# Mutating a nanobody against the RimO TRAM domain

The target was the TRAM domain of RimO, the ribosomal protein uS12 methylthiotransferase of Pseudomonas entomophila. The site lay across its β-strands and neighbouring loops.

Target sequence: QQRIGKEIEVLIDEVEEQGSVGRSFFDAPEIDGSVFIDGDHGFKPGDKVRCRIVDADEYDMWAEPI

Starting nanobody (VHH): EVQVVESGGGLVQPGGSLRLSCAASGFSSSDTIRTIGWYRQAPGNQHERVAIIYLNGITVYPDSVKGRFTISRDNAKNTGYLQMNSLKSEDTAVYYCATRIKFSSGTVETYWGQGTQVTVSS

Predicted complex (target, then binder):
């Protein structure tokens, strides 16, 4: 809940038909989970995208591009 | 097997309304639908997201439908809804529901429905 509304940089790992999966730009991968971005935004793997956190659970976050 | 089924499409006059439904099934009560999103595609165009709703109830709309479309979800029924008001001819498209489910295993997958046609024409 405290993370919701914060802006983060997301490094895009995968792009799917209707969404993207990435990680926080400075995350430690073995500790943090994924950042899920729904929708087709034209991203490519390796893109760095500024996002706002909309929802989160213990390990993962869901975010919207700004 | 997870299934996503849209319904509620049809032919309507400009200025009219339609309500789409998106029913998801084939997963356990320990799995969680994180997002329900509605996308549309008209011939010759790319998919456009027209609404998304998160588990916590936050919604996002593009300017093209903001104020006219309302997404909602009923978590007890694993169903999402899209209320489309003040419809215009440019809203004509096939509308697809996508659900992003986090399974109790930690795996996250996205499931598309088959699409439902919406036609706005006099």
């Amino acid at each position: 809940q405290q993370r919701i509304g914060k802006e983060i940089e997301v490094l895009i790992d995968e792009v799917e038909e209707q969404g993207s999966v990435g990680r926080s730009f400075f995350d430690a991968p073995e500790i943090d989970g994924s950042v899920f971005i729904d929708g087709d935004h034209g991203f490519k793997p390796g893109d760095k995208v500024r996002c706002r956190i909309v929802d989160a659970d213990e390990y993962d976050m869901w975010a919207e591009p700004i | 097997e997870v299934q996503v089924v849209e319904s509620g499409g049809g032919l309507v006059q400009p200025g009219g309304s339609l309500r789409l439904s998106c029913a998801a099934s084939g997963f356990s009560s320990s799995d969680t639908i994180r997002t329900i999103g509605w996308y549309r595609q008209a011939p010759g165009n790319q998919h456009e997201r027209v609404a998304i709703i998160y588990l916590n109830g936050i919604t996002v709309y593009p300017d093209s439908v903001k104020g006219r479309f309302t997404i909602s979800r009923d978590n007890a029924k694993n169903t999402g809804y899209l209320q489309m008001n003040s419809l215009k001819s440019e809203d004509t498209a096939v509308y697809y529901c996508a659900t992003r489910i986090k399974f109790s295993s930690g795996t996250v997958e996205t499931y598309w429905g088959q699409g439902t046609q919406v036609t706005v024409s006099s």

On the target, the strands contributed Phe36, Asp38, Val54, Asp55, Ala56, Trp62, Ala63 and Glu64, and the loops added Ile4, Gln18, Asp57 and Asp60. Numbering runs sequentially along each chain and follows no antibody scheme.

Every structure and binding outcome here came from computation rather than experiment. Each variant was compared with the parent, meaning the best design up to that point.

## 1. R34W

Taken on its own, R34W was predicted to disfavor binding strongly. In CDR1, Arg34 had formed a salt bridge with target Asp55 and rested against target Trp62. With tryptophan there, the nanobody could not be placed reliably. Losing a positive charge beside an acidic residue was a plausible cause, and the starting design remained the parent.

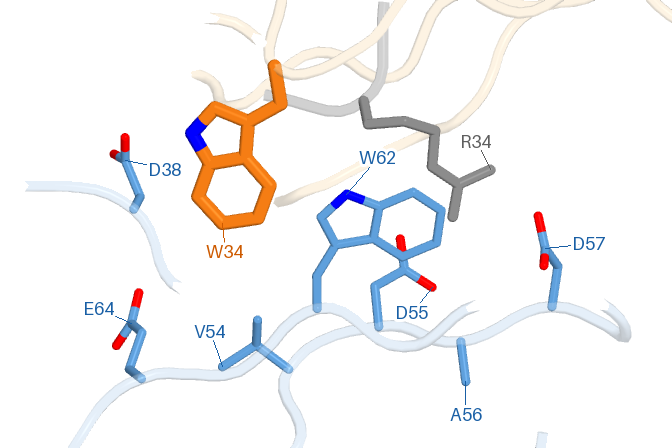
R34W near target Asp55, Asp57 and Trp62, with the old side chain in gray, the new one in orange and target residues in blue. These views use one predicted model apiece and draw its polar contacts as dashes; the text goes by what most predictions agree on, which may be fewer bonds.

## 2. T35N

T35N in the binder was expected to raise affinity, and this variant became the parent. Thr35 in CDR1 had hydrogen-bonded to target Asp38, whereas Asn35 only grazed Asp38 and Trp62. Binder Lys102 gained packing against target Asp57, but binder Tyr39 lost its hold on target Gly39, and binder Tyr54 lost contact with Trp62. These changes did not readily explain the improvement.

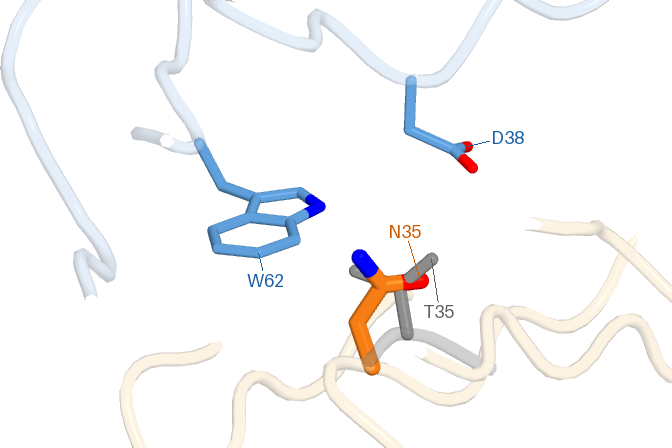
T35N beside target Asp38 and Trp62.

## 3. N56S

Against the target, the N56S variant was predicted to perform better than the parent, and the mutation was carried forward. Serine preserved the hydrogen bond from this CDR2 position to the backbone of target Val54, while binder Tyr54 gained packing against target Asp55 and Trp62. The shorter side chain may have let the loop settle more closely against the strand.

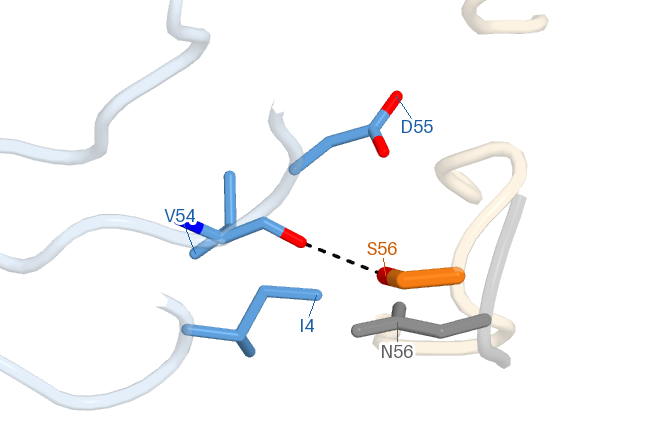
N56S with target Ile4, Val54 and Asp55.

## 4. Y54F

Carrying Y54F, the binder formed a far weaker modelled interaction than the parent did. Phenylalanine kept this CDR2 residue's contacts with target Val54, Asp55, Trp62 and Glu64, but could not hydrogen-bond to Glu64. Binder Tyr39 also lost contact with target Gln18. Since the ring packing survived, the missing hydroxyl was the likeliest cause, and Tyr54 stayed.

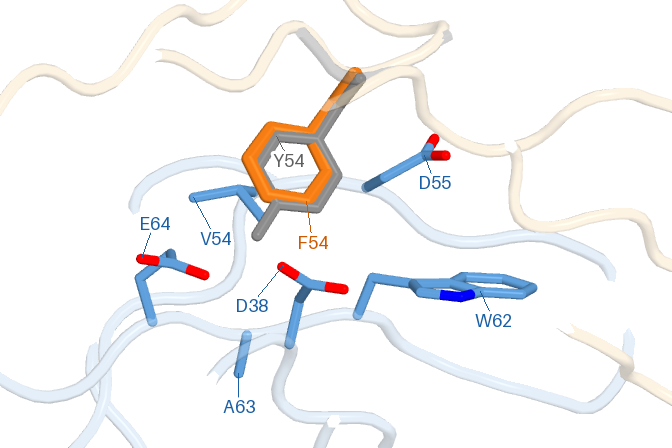
Y54F among target Val54, Asp55, Trp62 and Glu64.

## 5. V60K

By itself, V60K appeared in the predictions to disfavor binding heavily and was dropped. Val60 in CDR2 had leaned on target Glu64. Lysine might in principle have paired with that carboxylate, but no dependable complex emerged. A long, charged side chain may have been a poor fit for this small packing contact.

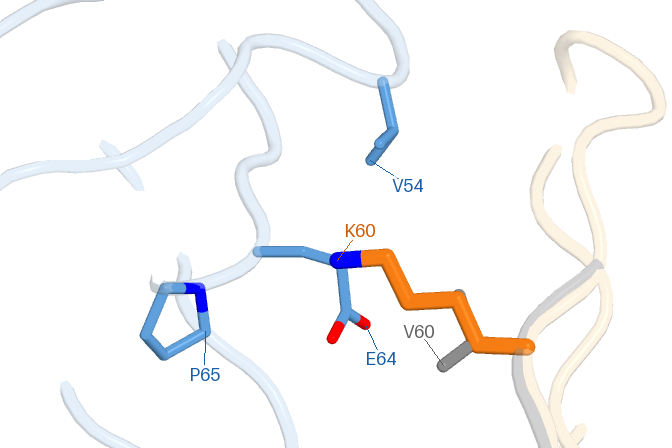
V60K laid onto the parent's pose, near target Val54, Glu64 and Pro65.

## 6. L55F

L55F was expected to lower the binder's affinity, so Leu55 was retained in CDR2. Leucine and phenylalanine each only brushed target Asp55. Elsewhere, the backbone of binder Ser56 gained a hydrogen bond to Asp55, while framework Arg49 lost its bond to the backbone of target Asp38. The ring may have shifted the binder without adding useful packing of its own.

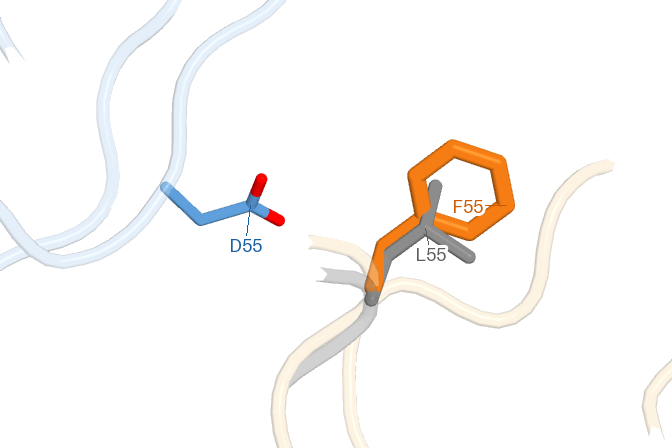
L55F next to target Asp55.

## 7. Y54N

The Y54N variant performed far worse than the parent in the predictions and was discarded. Binder Tyr54 had lain against target Val54, Asp55, Trp62 and Glu64, and the asparagine variant had no trustworthy placement. Although an amide can hydrogen-bond, this one was probably too small to fill the ring's space or reach Glu64.

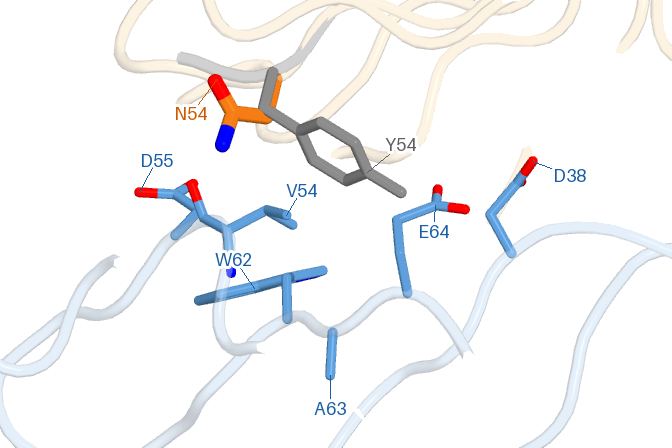
Y54N overlaid on the parent's pose, with target Val54, Asp55, Trp62 and Glu64.

## 8. R34K

With R34K, the computed interaction was far weaker than the parent's, and arginine was kept. In this parent, binder Arg34 formed salt bridges with target Asp55 and Asp57, lay against Trp62 and hydrogen-bonded to the backbone of Ala56. Lysine retained all but the backbone bond. Target Asp38 gained a hydrogen bond from binder Asn35 but lost its links to binder Tyr39 and Arg49. Charge alone seemed insufficient, perhaps because arginine's broad guanidinium group can donate hydrogen bonds over a wider span.

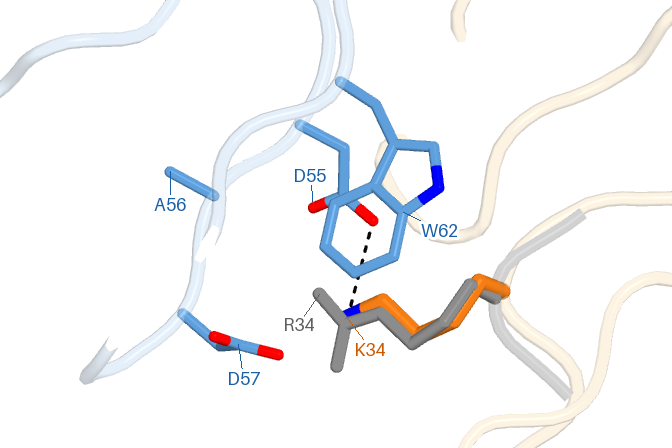
R34K with target Asp55, Ala56, Asp57 and Trp62.

## 9. V108I

Taken alone, V108I appeared binding-neutral in the model, and the parent was unchanged. Either side chain at this CDR3 position sat against target Phe36, suggesting that the extra carbon fitted but had little to add.

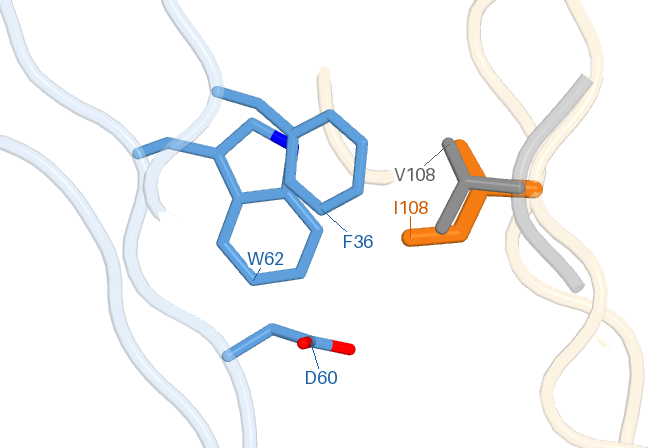
V108I near target Phe36, Asp60 and Trp62.

## 10. S56F

S56F in the binder was expected to lower affinity sharply and was not kept. Phenylalanine had no hydroxyl to replace serine's bond to the backbone of target Val54, and the binding geometry became uncertain. Together with serine's advantage over asparagine, this suggested a tight space suited to a small polar residue.

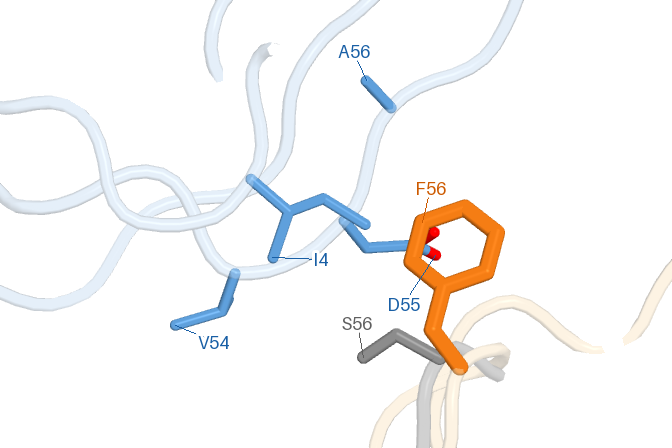
S56F placed on the parent's pose, beside target Ile4, Val54, Asp55 and Ala56.

## 11. R100F

Against the target, the R100F variant was predicted to outperform the parent, and it took over that role. Arg100 in CDR3 had made a salt bridge with target Asp38 and a hydrogen bond to the backbone of target Gln18. Phe100 instead nestled against target Phe36 and Trp62. Binder Tyr39 also lost contact with Gln18, and binder Arg49 lost its bond to the Asp38 backbone. Covering the aromatic patch with another ring apparently outweighed these losses.

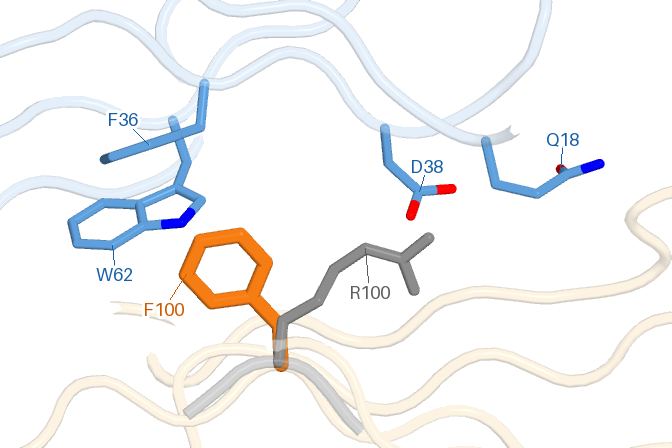
R100F among target Gln18, Phe36, Asp38 and Trp62.

## 12. V60A

Carrying V60A, the binder formed a predicted interaction that roughly matched the parent's, and valine stayed. Alanine scarcely reached target Glu64, against which valine had rested, so that contact probably contributed little.

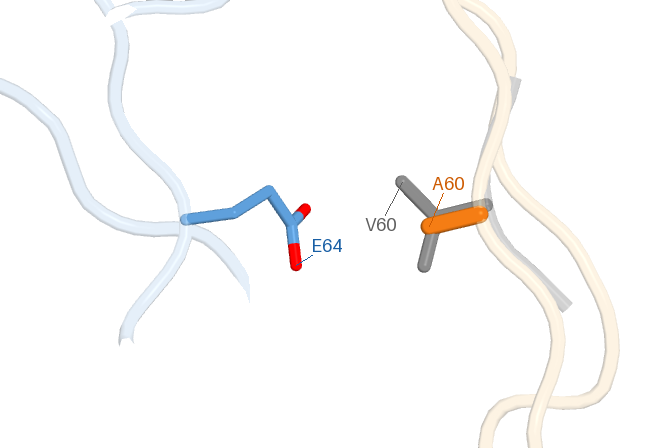
V60A beside target Glu64.

## 13. N35D

On its own, N35D was predicted to disfavor binding, and Asn35 was retained. Asparagine had made only glancing contact with target Asp38 and Trp62, whereas the similarly shaped aspartate put a negative charge close to Asp38. Binder Arg34 also lost its salt bridge to target Asp57. Repulsion between the carboxylates was the likely problem.

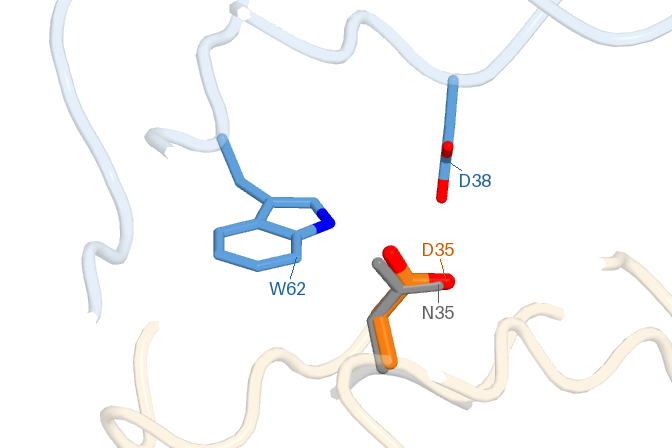
N35D with target Asp38 and Trp62.

## 14. R34W

Introduced into the current parent, R34W was expected to lower affinity greatly and was again dropped. This time the complex could be modelled, with binder Trp34 against target Asp57, Asp60 and Trp62. Arginine's salt bridges to target Asp55 and Asp57 and its bond to the Ala56 backbone were gone, and binder Phe100 lost contact with target Phe36. New backbone hydrogen bonds from binder Leu55 and Ser56 to Asp55 evidently did not compensate.

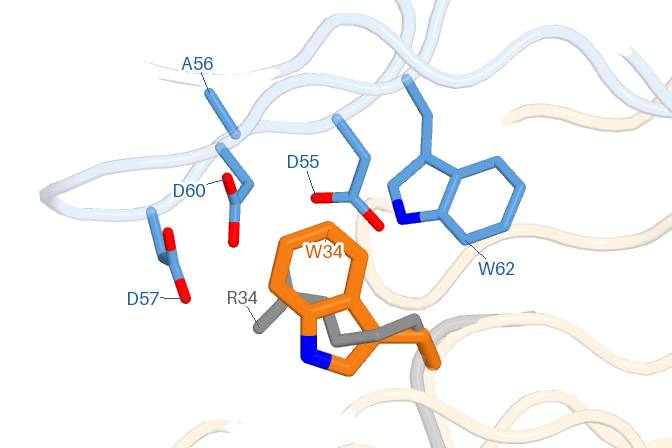
R34W near target Asp55, Ala56, Asp57, Asp60 and Trp62.

## 15. I58M

The I58M variant performed about on par with the parent in the predictions and was not adopted. Methionine at this CDR2 position kept isoleucine's contact with target Val54 and also reached target Ile4. The cost of ordering a more flexible side chain may have offset the added contact.

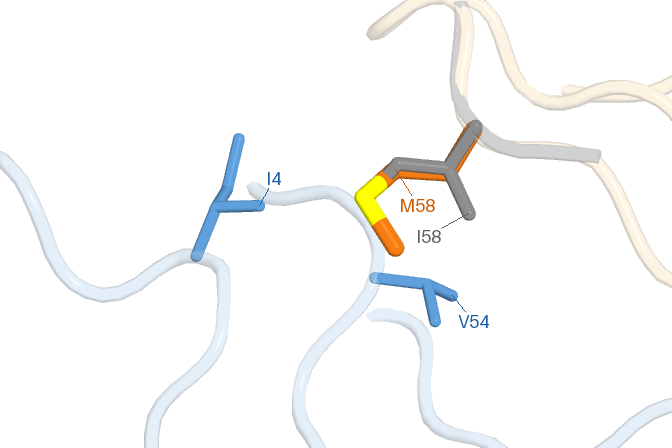
I58M with target Ile4 and Val54.

## 16. Y54Q

With Y54Q, the binder's modelled interaction was far weaker than the parent's, so tyrosine remained. As with asparagine, no reliable arrangement was found. A longer amide apparently still could not replace a ring lying against target Val54 and Trp62 with its hydroxyl bonded to Glu64.

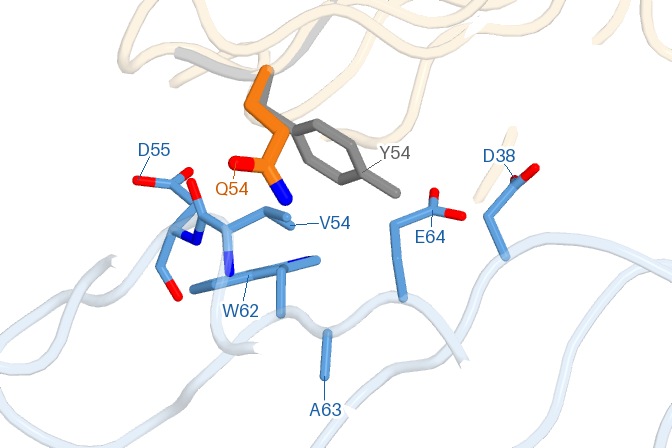
Y54Q superimposed on the parent's pose, among target Val54, Asp55, Trp62 and Glu64.

## 17. V60I

Taken on its own, V60I was predicted to be about neutral for binding, leaving the parent in place. Isoleucine met target Glu64 much as valine had. Alongside the alanine result, this suggested that size mattered little among these aliphatic residues.

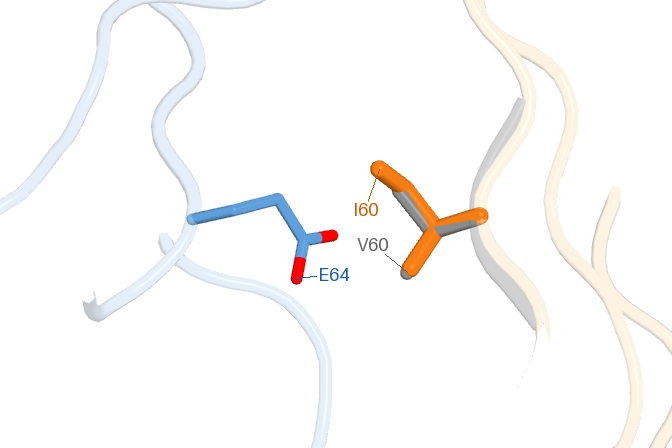
V60I next to target Glu64.

## The resulting design

The best design carried T35N+N56S+R100F. It was predicted to bind far better than the starting nanobody, and its interface was modelled with confidence.

Final sequence: EVQVVESGGGLVQPGGSLRLSCAASGFSSSDTIRNIGWYRQAPGNQHERVAIIYLSGITVYPDSVKGRFTISRDNAKNTGYLQMNSLKSEDTAVYYCATFIKFSSGTVETYWGQGTQVTVSS

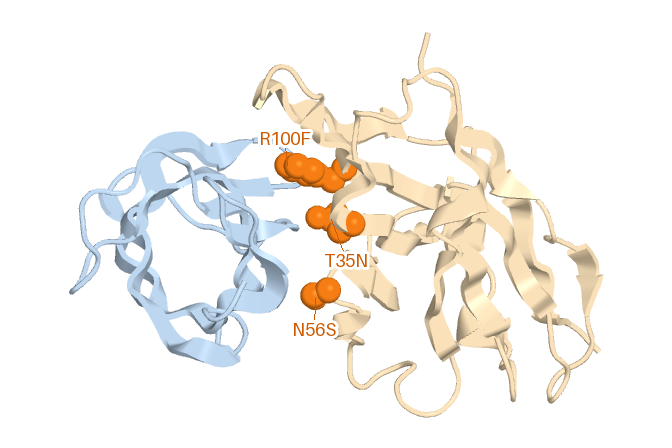
The whole final complex, with the target in pale blue, the binder in pale orange and the side chains changed by T35N+N56S+R100F as orange spheres.

## What this target wanted from a binder

The predictions favored binder Arg34 and Tyr54 as anchors, and every replacement tried at either was far worse. Arg34 engaged target Asp55, Asp57, Trp62 and the Ala56 backbone, while Tyr54 combined ring packing with a hydrogen bond to target Glu64.

Around them, the predictions preferred a small polar serine at binder position 56, a neutral asparagine at 35, and phenylalanine at 100 against target Phe36 and Trp62. Binder positions 58, 60 and 108 tolerated modest nonpolar swaps without gain. Binder Arg49 formed salt bridges with target Asp38 and Glu64, and binder Lys102 with target Asp57 and Asp60, but neither was mutated, so their importance went untested.

Besides changes to the anchors, the binder features to avoid, according to the predictions, were a bulky phenylalanine at 55 or 56, lysine at 60, and a negative charge at 35 beside target Asp38.